The target was the core-binding domain of XerA, a tyrosine recombinase from Pyrococcus horikoshii. The site was a largely helical surface with a short loop, rich in charged side chains, and the binder was an antibody Fv.

Target sequence: IVNSDILEEFATYLELEGKSKNTIRMYTYYLSKFFEEGYSPTARDALKFLAKLRKSGYSIRSLNLVIQALKSYFKFEG

Starting design: VH: QVQLVQSGAEVKKPGASVKVSCKAFGYTSTGSEIHWVRQAPGQGLEWVGWIGNDPSDTRYAQKFQGRVTMTRDTSISTAYMELSRLRSDDTAVYYCARQEFTEDELKISWGQGTMVTVSS VL: DIQMTQSPSSVSASVGDRVTIACQASQYIYLNLNWYQQRPGKAPQLLIYAAENLESGVPSRFSGSGSGTDFTLTINSLQPEDFATYYCQQIGTSRWTFGGGTKLEIK

Here is the predicted structure of the unmutated complex.
Amino acid sequence: IVNSDILEEFATYLELEGKSKNTIRMYTYYLSKFFEEGYSPTARDALKFLAKLRKSGYSIRSLNLVIQALKSYFKFEG
Amino acid sequence: QVQLVQSGAEVKKPGASVKVSCKAFGYTSTGSEIHWVRQAPGQGLEWVGWIGNDPSDTRYAQKFQGRVTMTRDTSISTAYMELSRLRSDDTAVYYCARQEFTEDELKISWGQGTMVTVSS
Amino acid sequence: DIQMTQSPSSVSASVGDRVTIACQASQYIYLNLNWYQQRPGKAPQLLIYAAENLESGVPSRFSGSGSGTDFTLTINSLQPEDFATYYCQQIGTSRWTFGGGTKLEIK
Repeated sequence: IVNSDILEEFATYLELEGKSKNTIRMYTYYLSKFFEEGYSPTARDALKFLAKLRKSGYSIRSLNLVIQALKSYFKFEG
Repeated sequence: QVQLVQSGAEVKKPGASVKVSCKAFGYTSTGSEIHWVRQAPGQGLEWVGWIGNDPSDTRYAQKFQGRVTMTRDTSISTAYMELSRLRSDDTAVYYCARQEFTEDELKISWGQGTMVTVSS
Repeated sequence: DIQMTQSPSSVSASVGDRVTIACQASQYIYLNLNWYQQRPGKAPQLLIYAAENLESGVPSRFSGSGSGTDFTLTINSLQPEDFATYYCQQIGTSRWTFGGGTKLEIK
């Protein structure tokens, strides 16, 4: 189950950092997908998610986007 | 531009199964999800499920769990949805939709729909 | 799953009127919302993506707004060809959900 409050807070954080609307939309989408798949916000689970996406045929560009989304989220969590 | 072409209309009896195909034409990326959405006559749109680019990666709406199977054959750019133990209330137009996840935006392309009629 | 509550379920309006249709998500989806137009007997057609962006070929009398959980589709200066049913769709999760639809009837 996706934590709606955390995603809203994360989106606000990204807005304050000056991210574009499209970047925020993509970051929140991939974080929502991450939580929907049952992952916890840990480095280990982040790697599991990225491995799954790589197996699913995600392009290098898309994987880099997801990596940046996860890095931003970890920074947000502090 | 990706175009999705679905198989033709089907008429089935209750208890039967139906398998609808969805073939992608045009330039396609490798990172996509195929969703299936249906619409019963006079009703709204209802999500059935999706299949990832990895065919083992599937998710189904709870109401279809146990009756629907989604597969894909990437060598011919075709996805399939099979619905079993059909009931009259499964009568609907079934749409496939392709969502790319390698872009800067989440673009969705829709098939033309496949009418499935379940009648005794 | 994210519930999408769409209102009104139907509306009757005159050519030239301004019509608004509301869509409310049960969970935060930022801008991950699409609007569709479905004419009788036809497949749904994408009208607006990412809450506010018009799809290519869509007349400028259509606009979308909102963020988070509350979204609005506006049709300014309603035309006879706008008779259709309109649906919102959340794509903030991979488990898509749709609003119940709004049937727009032209007086």

All structures and changes in binding described here were predicted, not measured. Numbering is sequential along each chain; binder residues are marked heavy or light, and all others belong to the target.

Initially, the light chain lay along the helices bearing Ser4 to Ala11 and Lys21 to Glu36, while the heavy chain reached across Lys33 toward Lys52 and the Tyr58 loop. Each candidate was made from and compared with the baseline, the best design up to that point.

Heavy F101L/light Y28N was predicted to decrease affinity sharply. Light Tyr28 had rested against Ser4, Leu7, Glu8 and Ala11, whereas the smaller asparagine reached only Glu8. Heavy Leu101 still met Tyr58 but lost the backbone hydrogen bond to Ser62, and the pose shifted. Either mutation could have been responsible.

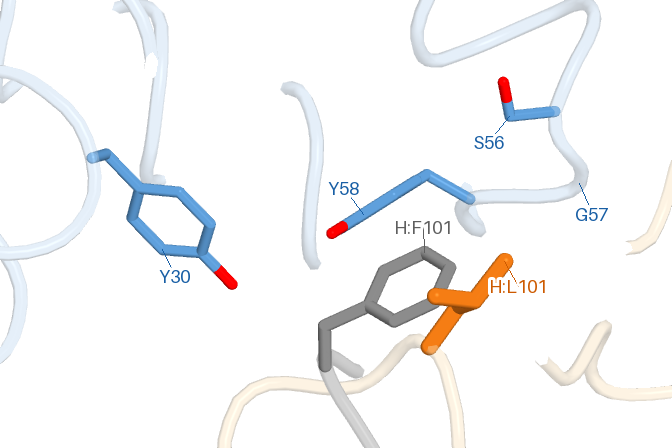
Heavy F101L is shown with the old side chain in gray, the new in orange, and target Tyr30, Ser56, Gly57 and Tyr58 in blue. In every panel, a dashed line is a polar contact in that particular model; some don't hold up in repeat predictions, and the text doesn't count them.

Our calculations indicated that heavy W50Y/light N32W disfavored complex formation. Heavy position 50 only grazed the target either way. Light Trp32 extended from Arg25 to Met26, Thr28 and Tyr29, but the heavy chain lost contacts with Asn22 and Met26, so the larger ring may have crowded its neighbors.

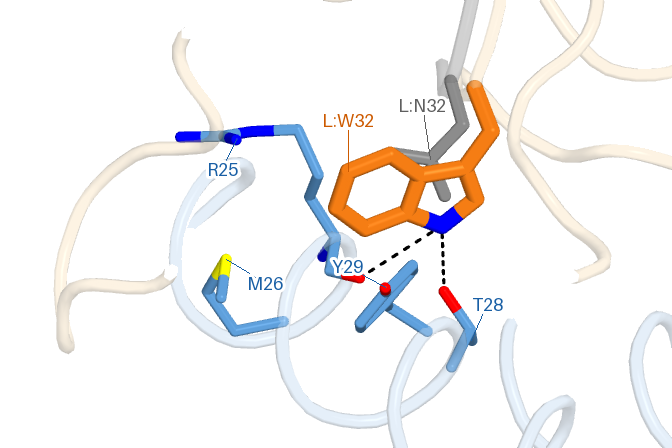
Light N32W is shown with target Arg25, Met26, Thr28 and Tyr29.

Relative to the baseline, light Y28R made the Fv a far poorer predicted binder. Arginine kept the backbone hydrogen bond to Ser4 and gained a salt bridge to Asp5, but left Leu7 and Ala11. A charge pair apparently could not replace an aromatic ring over this nonpolar patch.

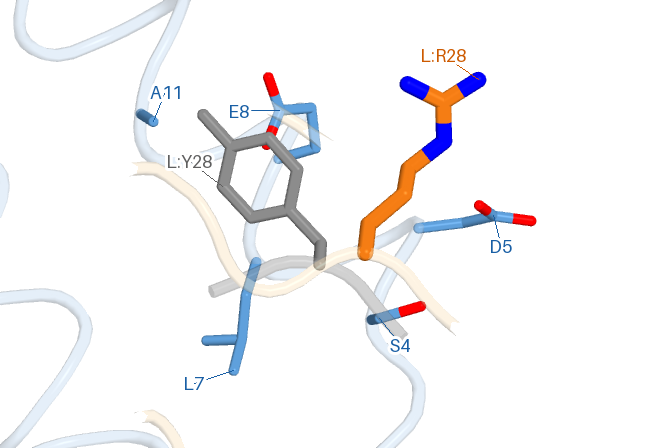
Light Y28R is shown with target Ser4, Asp5, Leu7, Glu8 and Ala11.

With heavy F101I/light Y28I, the modelled hold on the target was much looser. Heavy Ile101 stayed against Tyr58 without the bond to Ser62, and light Ile28 touched only Glu8. Both replacements were hydrophobic, suggesting that shape and reach mattered at one or both positions.

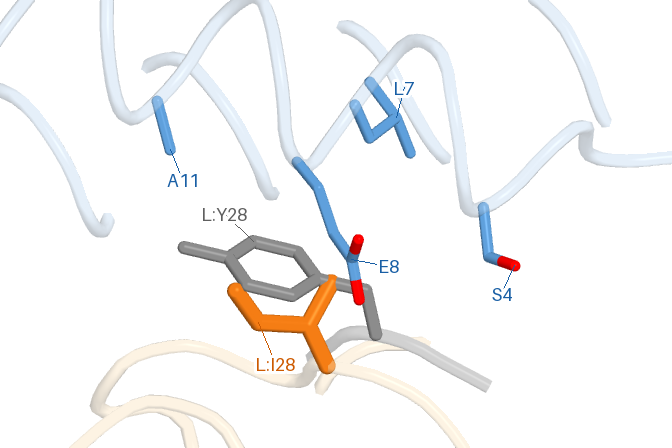
Light Y28I is shown with target Ser4, Leu7, Glu8 and Ala11.

In silico, the affinity of heavy E33Y/light T93S improved slightly. Heavy Tyr33 replaced a salt bridge to Lys33 with a hydrogen bond, and both leaned on and bonded to Tyr58. Light Ser93 hydrogen-bonded to Glu36, which threonine had only brushed. Their contributions could not be separated, and both entered the baseline.

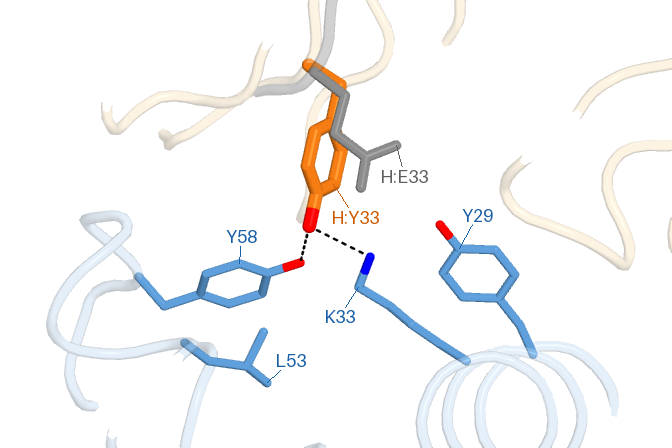
Heavy E33Y is shown with target Tyr29, Lys33, Leu53 and Tyr58.

With heavy E103F/E105F, affinity was expected to fall steeply. Heavy Phe103 left Arg61 for a broad patch including Met26, Tyr30 and Leu65, while heavy Phe105 met Tyr29 and Tyr30. Heavy Tyr33 lost its bond to Tyr58, and heavy Arg59 its salt bridge to Glu37. Accommodating both rings may have disturbed the surrounding polar interface.

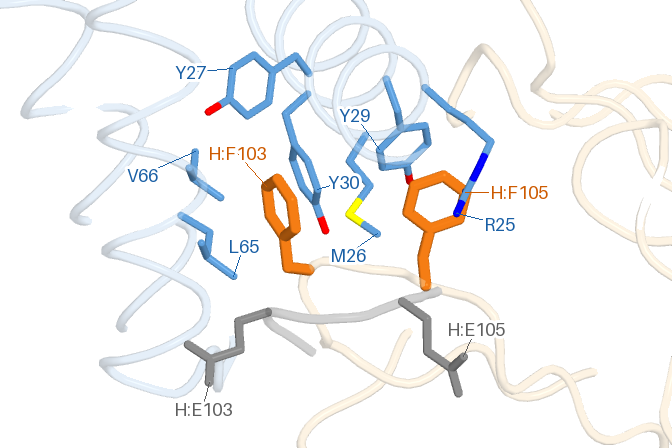
Heavy E103F/E105F is shown with target Arg25, Met26, Tyr27, Tyr29, Tyr30, Leu65 and Val66, the old binder overlaid on the new pose.

Calculations indicated that light Y30E/I91R strongly disfavored binding. Light Glu30 still touched Ile24 and Arg25, though without an aromatic face. Light Arg91, replacing an isoleucine that hardly reached the target, brought positive charge near Arg25. Repulsion, loss of the ring or both could explain the result.

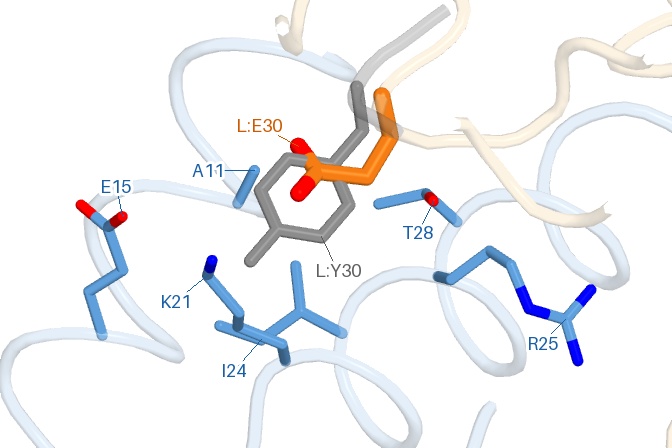
Light Y30E is shown with target Ala11, Glu15, Lys21, Ile24, Arg25 and Thr28.

Heavy Y33E/light E52D gave a predicted binder about equivalent to the baseline and was not kept. Heavy Glu33 regained its salt bridge to Lys33 but gave up Tyr58 and sat near the like-charged Glu37. The shorter light Asp52 lost the salt bridge to Lys21. The contacts did not explain why this cost so little.

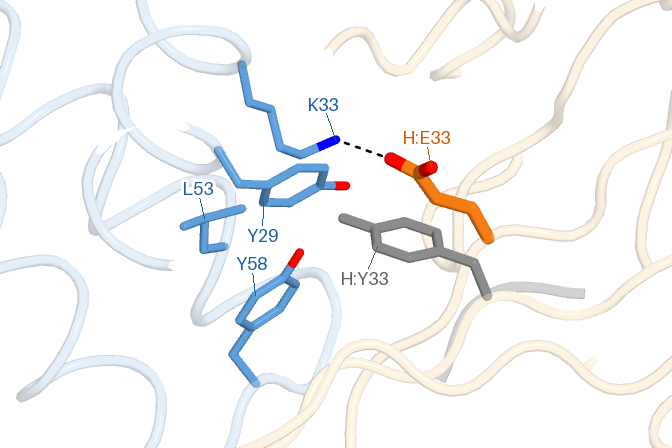
Heavy Y33E is shown with target Tyr29, Lys33, Leu53 and Tyr58.

The computed hold of heavy L106E was neither firmer nor looser, so leucine stayed. Glutamate exchanged contact with Tyr29 for a salt bridge to Arg25, while heavy Arg59 lost its pairing with Glu37. The gains and losses plausibly cancelled.

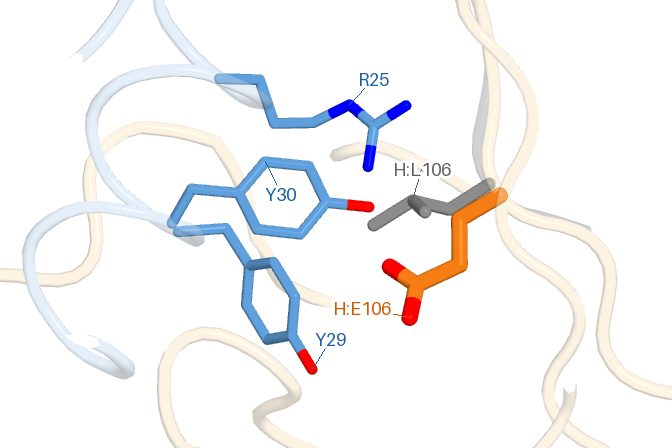
Heavy L106E is shown with target Arg25, Tyr29 and Tyr30.

In silico, heavy G52D/F101M improved affinity and became the baseline. Where glycine had made no steady contact, heavy Asp52 formed a salt bridge to Lys52 and a hydrogen bond to Ser56. Phenylalanine had rested on Tyr58, whereas the flexible heavy Met101 followed the loop from Ser56 to Tyr58 and bonded backbone to backbone with Ser59. Either change could have supplied the gain.

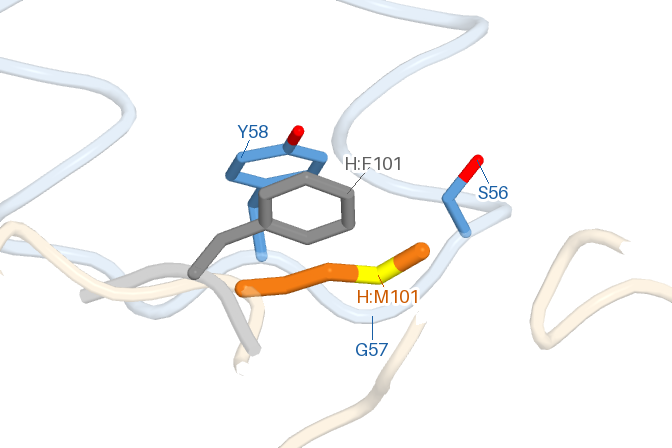
Heavy F101M is shown with target Ser56, Gly57 and Tyr58, the old binder overlaid on the new pose.

Heavy D52L/light Q27V was predicted to decrease affinity. Heavy Leu52 could neither pair with Lys52 nor hydrogen-bond to Ser56 through its side chain, and light Val27 touched Ile1 instead of Ser4. Losing the aspartate's polar contacts seemed the likelier cause, although the candidate did not isolate it.

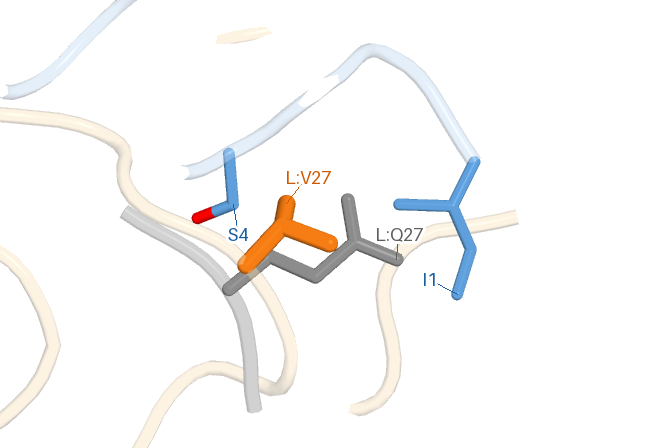
Light Q27V is shown with target Ile1 and Ser4.

Our calculations indicated that heavy M101P/E105D slightly disfavored complex formation. Heavy Pro101, which lacks a backbone amide hydrogen, kept only Tyr58 and lost the bond to Ser59. Heavy Asp105 traded hydrogen bonds and packing with Tyr29 and Tyr58 for a salt bridge to Arg25.

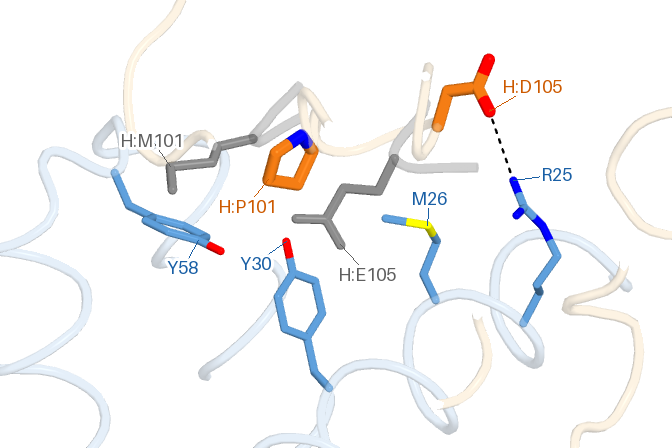
Heavy M101P/E105D is shown with target Arg25, Met26, Tyr30 and Tyr58, the old binder overlaid on the new pose.

Heavy E105D alone made an equivalent predicted binder, leaving the baseline unchanged. Aspartate again left Tyr29 and Tyr58 for Arg25. Since that exchange appeared roughly even, proline was the probable source of the preceding candidate's slight loss.

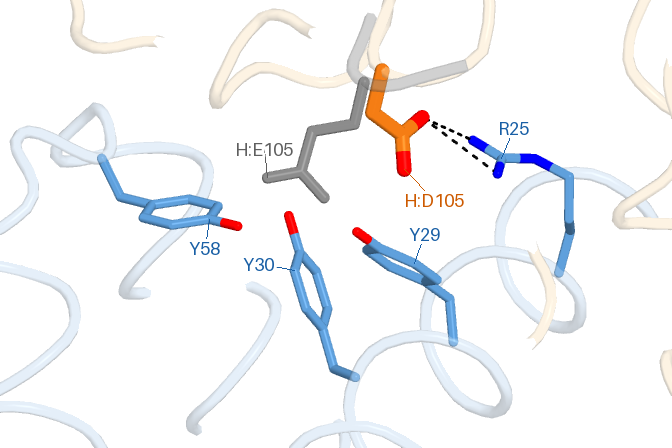
Heavy E105D is shown with target Arg25, Tyr29, Tyr30 and Tyr58.

Judged against the baseline, heavy T30H/D52E had a looser modelled hold. Heavy position 30 remained at the fringe of the loop. Heavy Glu52 kept Lys52 and reached Lys33 and Tyr58, but lost Ser56 and approached Glu37. The pose shifted and heavy Asp54 parted from Lys55, suggesting that the longer acid fitted less well.

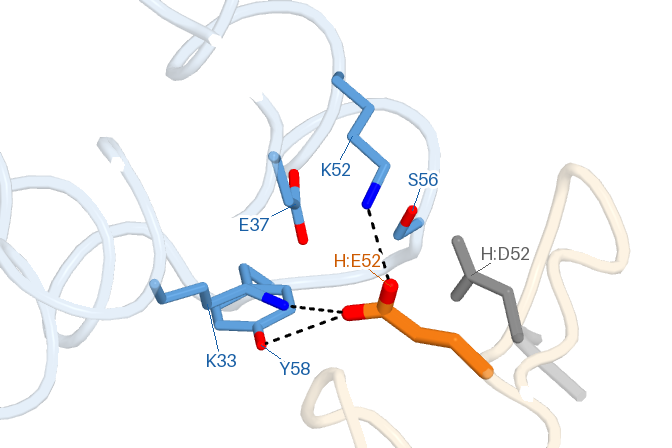
Heavy D52E is shown with target Lys33, Glu37, Lys52, Ser56 and Tyr58.

For heavy M101N/light S93N, computed affinity declined greatly. The Fv adopted a different pose, with heavy Asn101 at Arg61 instead of along the loop, and light Asn93 at Tyr58 instead of Glu36. So broad a rearrangement could not be assigned to either mutation.

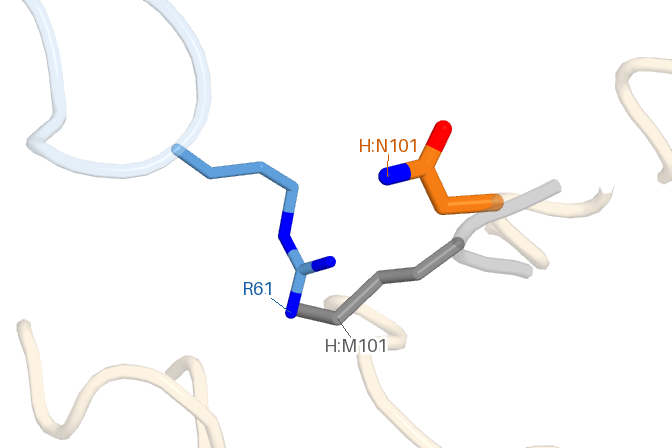
Heavy M101N is shown with target Arg61, the old binder overlaid on the new pose.

Light G92L was predicted to increase affinity and was carried forward. Leucine preserved glycine's backbone hydrogen bond to Ser32 and added a side chain against Leu7 and Ser32. Filling this space probably outweighed the hydrogen bonds that heavy Glu105 lost to Tyr29 and Tyr58.

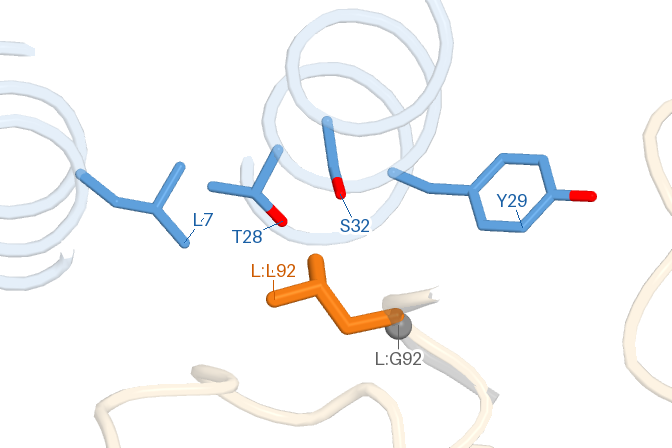
Light G92L is shown with target Leu7, Thr28, Tyr29 and Ser32.

Calculations indicated that light N32Q disfavored binding. Glutamine still engaged Arg25 and Thr28, but its hydrogen bond to Arg25 now went to the backbone, and light Leu31 lost contact with that arginine. The extra methylene may have upset a close fit.

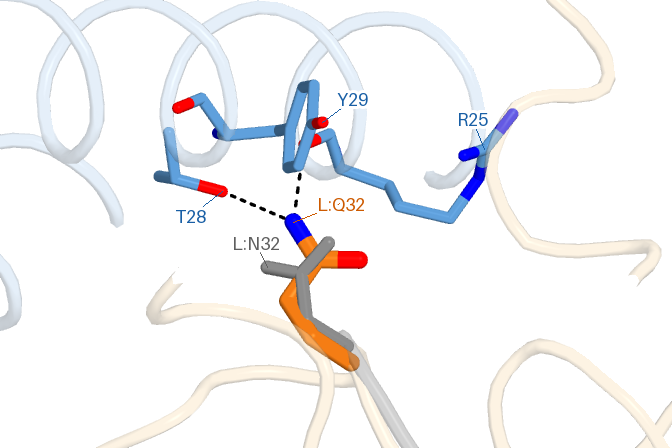
Light N32Q is shown with target Arg25, Thr28 and Tyr29.

Heavy G31N/M101L yielded a comparable predicted binder and was not adopted. Heavy Asn31 bonded to the Gly57 backbone through its side chain, as glycine had through its main chain. Heavy Leu101 retained Ser56 and Tyr58 but lost Gly57 and Ser59. This tolerance of leucine hinted that the first candidate had suffered mainly from light Y28N.

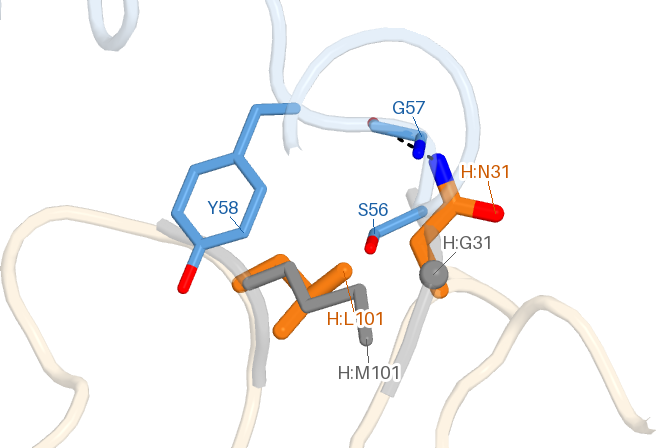
Heavy G31N/M101L is shown with target Ser56, Gly57 and Tyr58.

The modelled hold of heavy M101F/light N32H was about as firm as that of the baseline, which stood. Heavy Phe101 covered Ser56 and Tyr58 without the bond to Ser59. Light His32 bonded to Thr28 and the Arg25 backbone and added contact with Tyr29. Unless the mutations offset each other, methionine had little advantage over phenylalanine.

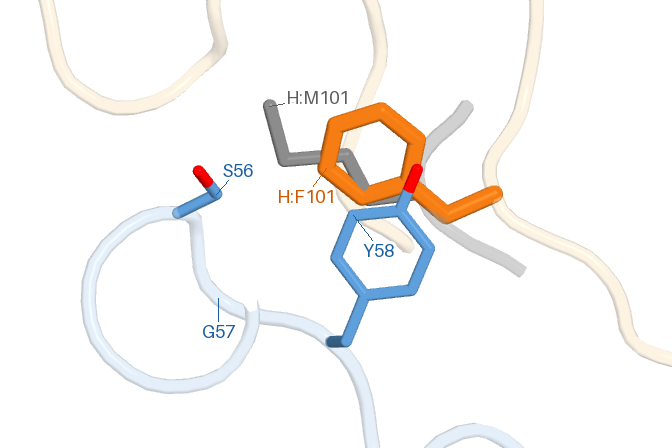
Heavy M101F is shown with target Ser56, Gly57 and Tyr58.

The best design overall carried heavy E33Y/G52D/F101M and light G92L/T93S. It was predicted to bind far better than the start, and its interface was modelled with confidence.

Final design: VH: QVQLVQSGAEVKKPGASVKVSCKAFGYTSTGSYIHWVRQAPGQGLEWVGWIDNDPSDTRYAQKFQGRVTMTRDTSISTAYMELSRLRSDDTAVYYCARQEMTEDELKISWGQGTMVTVSS VL: DIQMTQSPSSVSASVGDRVTIACQASQYIYLNLNWYQQRPGKAPQLLIYAAENLESGVPSRFSGSGSGTDFTLTINSLQPEDFATYYCQQILSSRWTFGGGTKLEIK

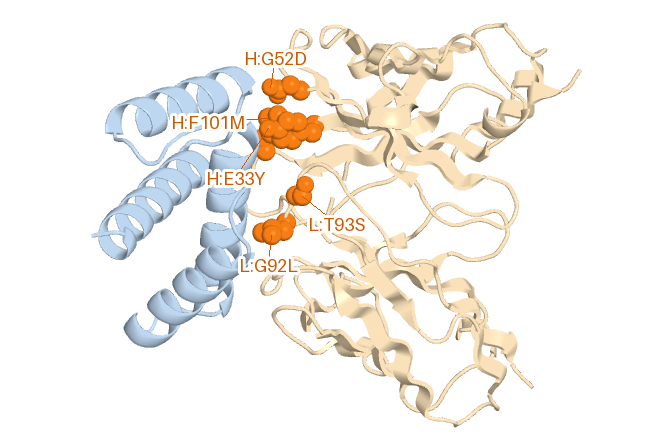
The whole final complex is shown with the target in pale blue, the binder in pale orange, and side chains that differ from the start as orange spheres.

Taken together, the predictions favored covering the nonpolar patch around Leu7 with tyrosine at light 28 and leucine at light 92, each supported by a single mutation. Beside Arg25 and Thr28, they favored a compact polar residue at light 32, asparagine or perhaps histidine. Paired mutations pointed less directly to aspartate at heavy 52, facing Lys52 and Ser56, and to a hydrophobic methionine, leucine or phenylalanine at heavy 101 against the Tyr58 loop. Heavy Tyr33 with light Ser93 offered a slight advantage, while heavy 105 tolerated aspartate and heavy 106 glutamate.

The predictions argued against removing the ring at light 28 or placing glutamine or tryptophan at light 32. They also disfavored candidates with leucine or glutamate at heavy 52, asparagine or, mildly, proline at heavy 101, phenylalanines at both heavy 103 and 105, or light Glu30 with light Arg91. Despite the site's many charges, a new salt bridge was no assurance of better predicted binding; the clearest gains came in candidates that replaced a glycine with a side chain suited to the surface opposite it.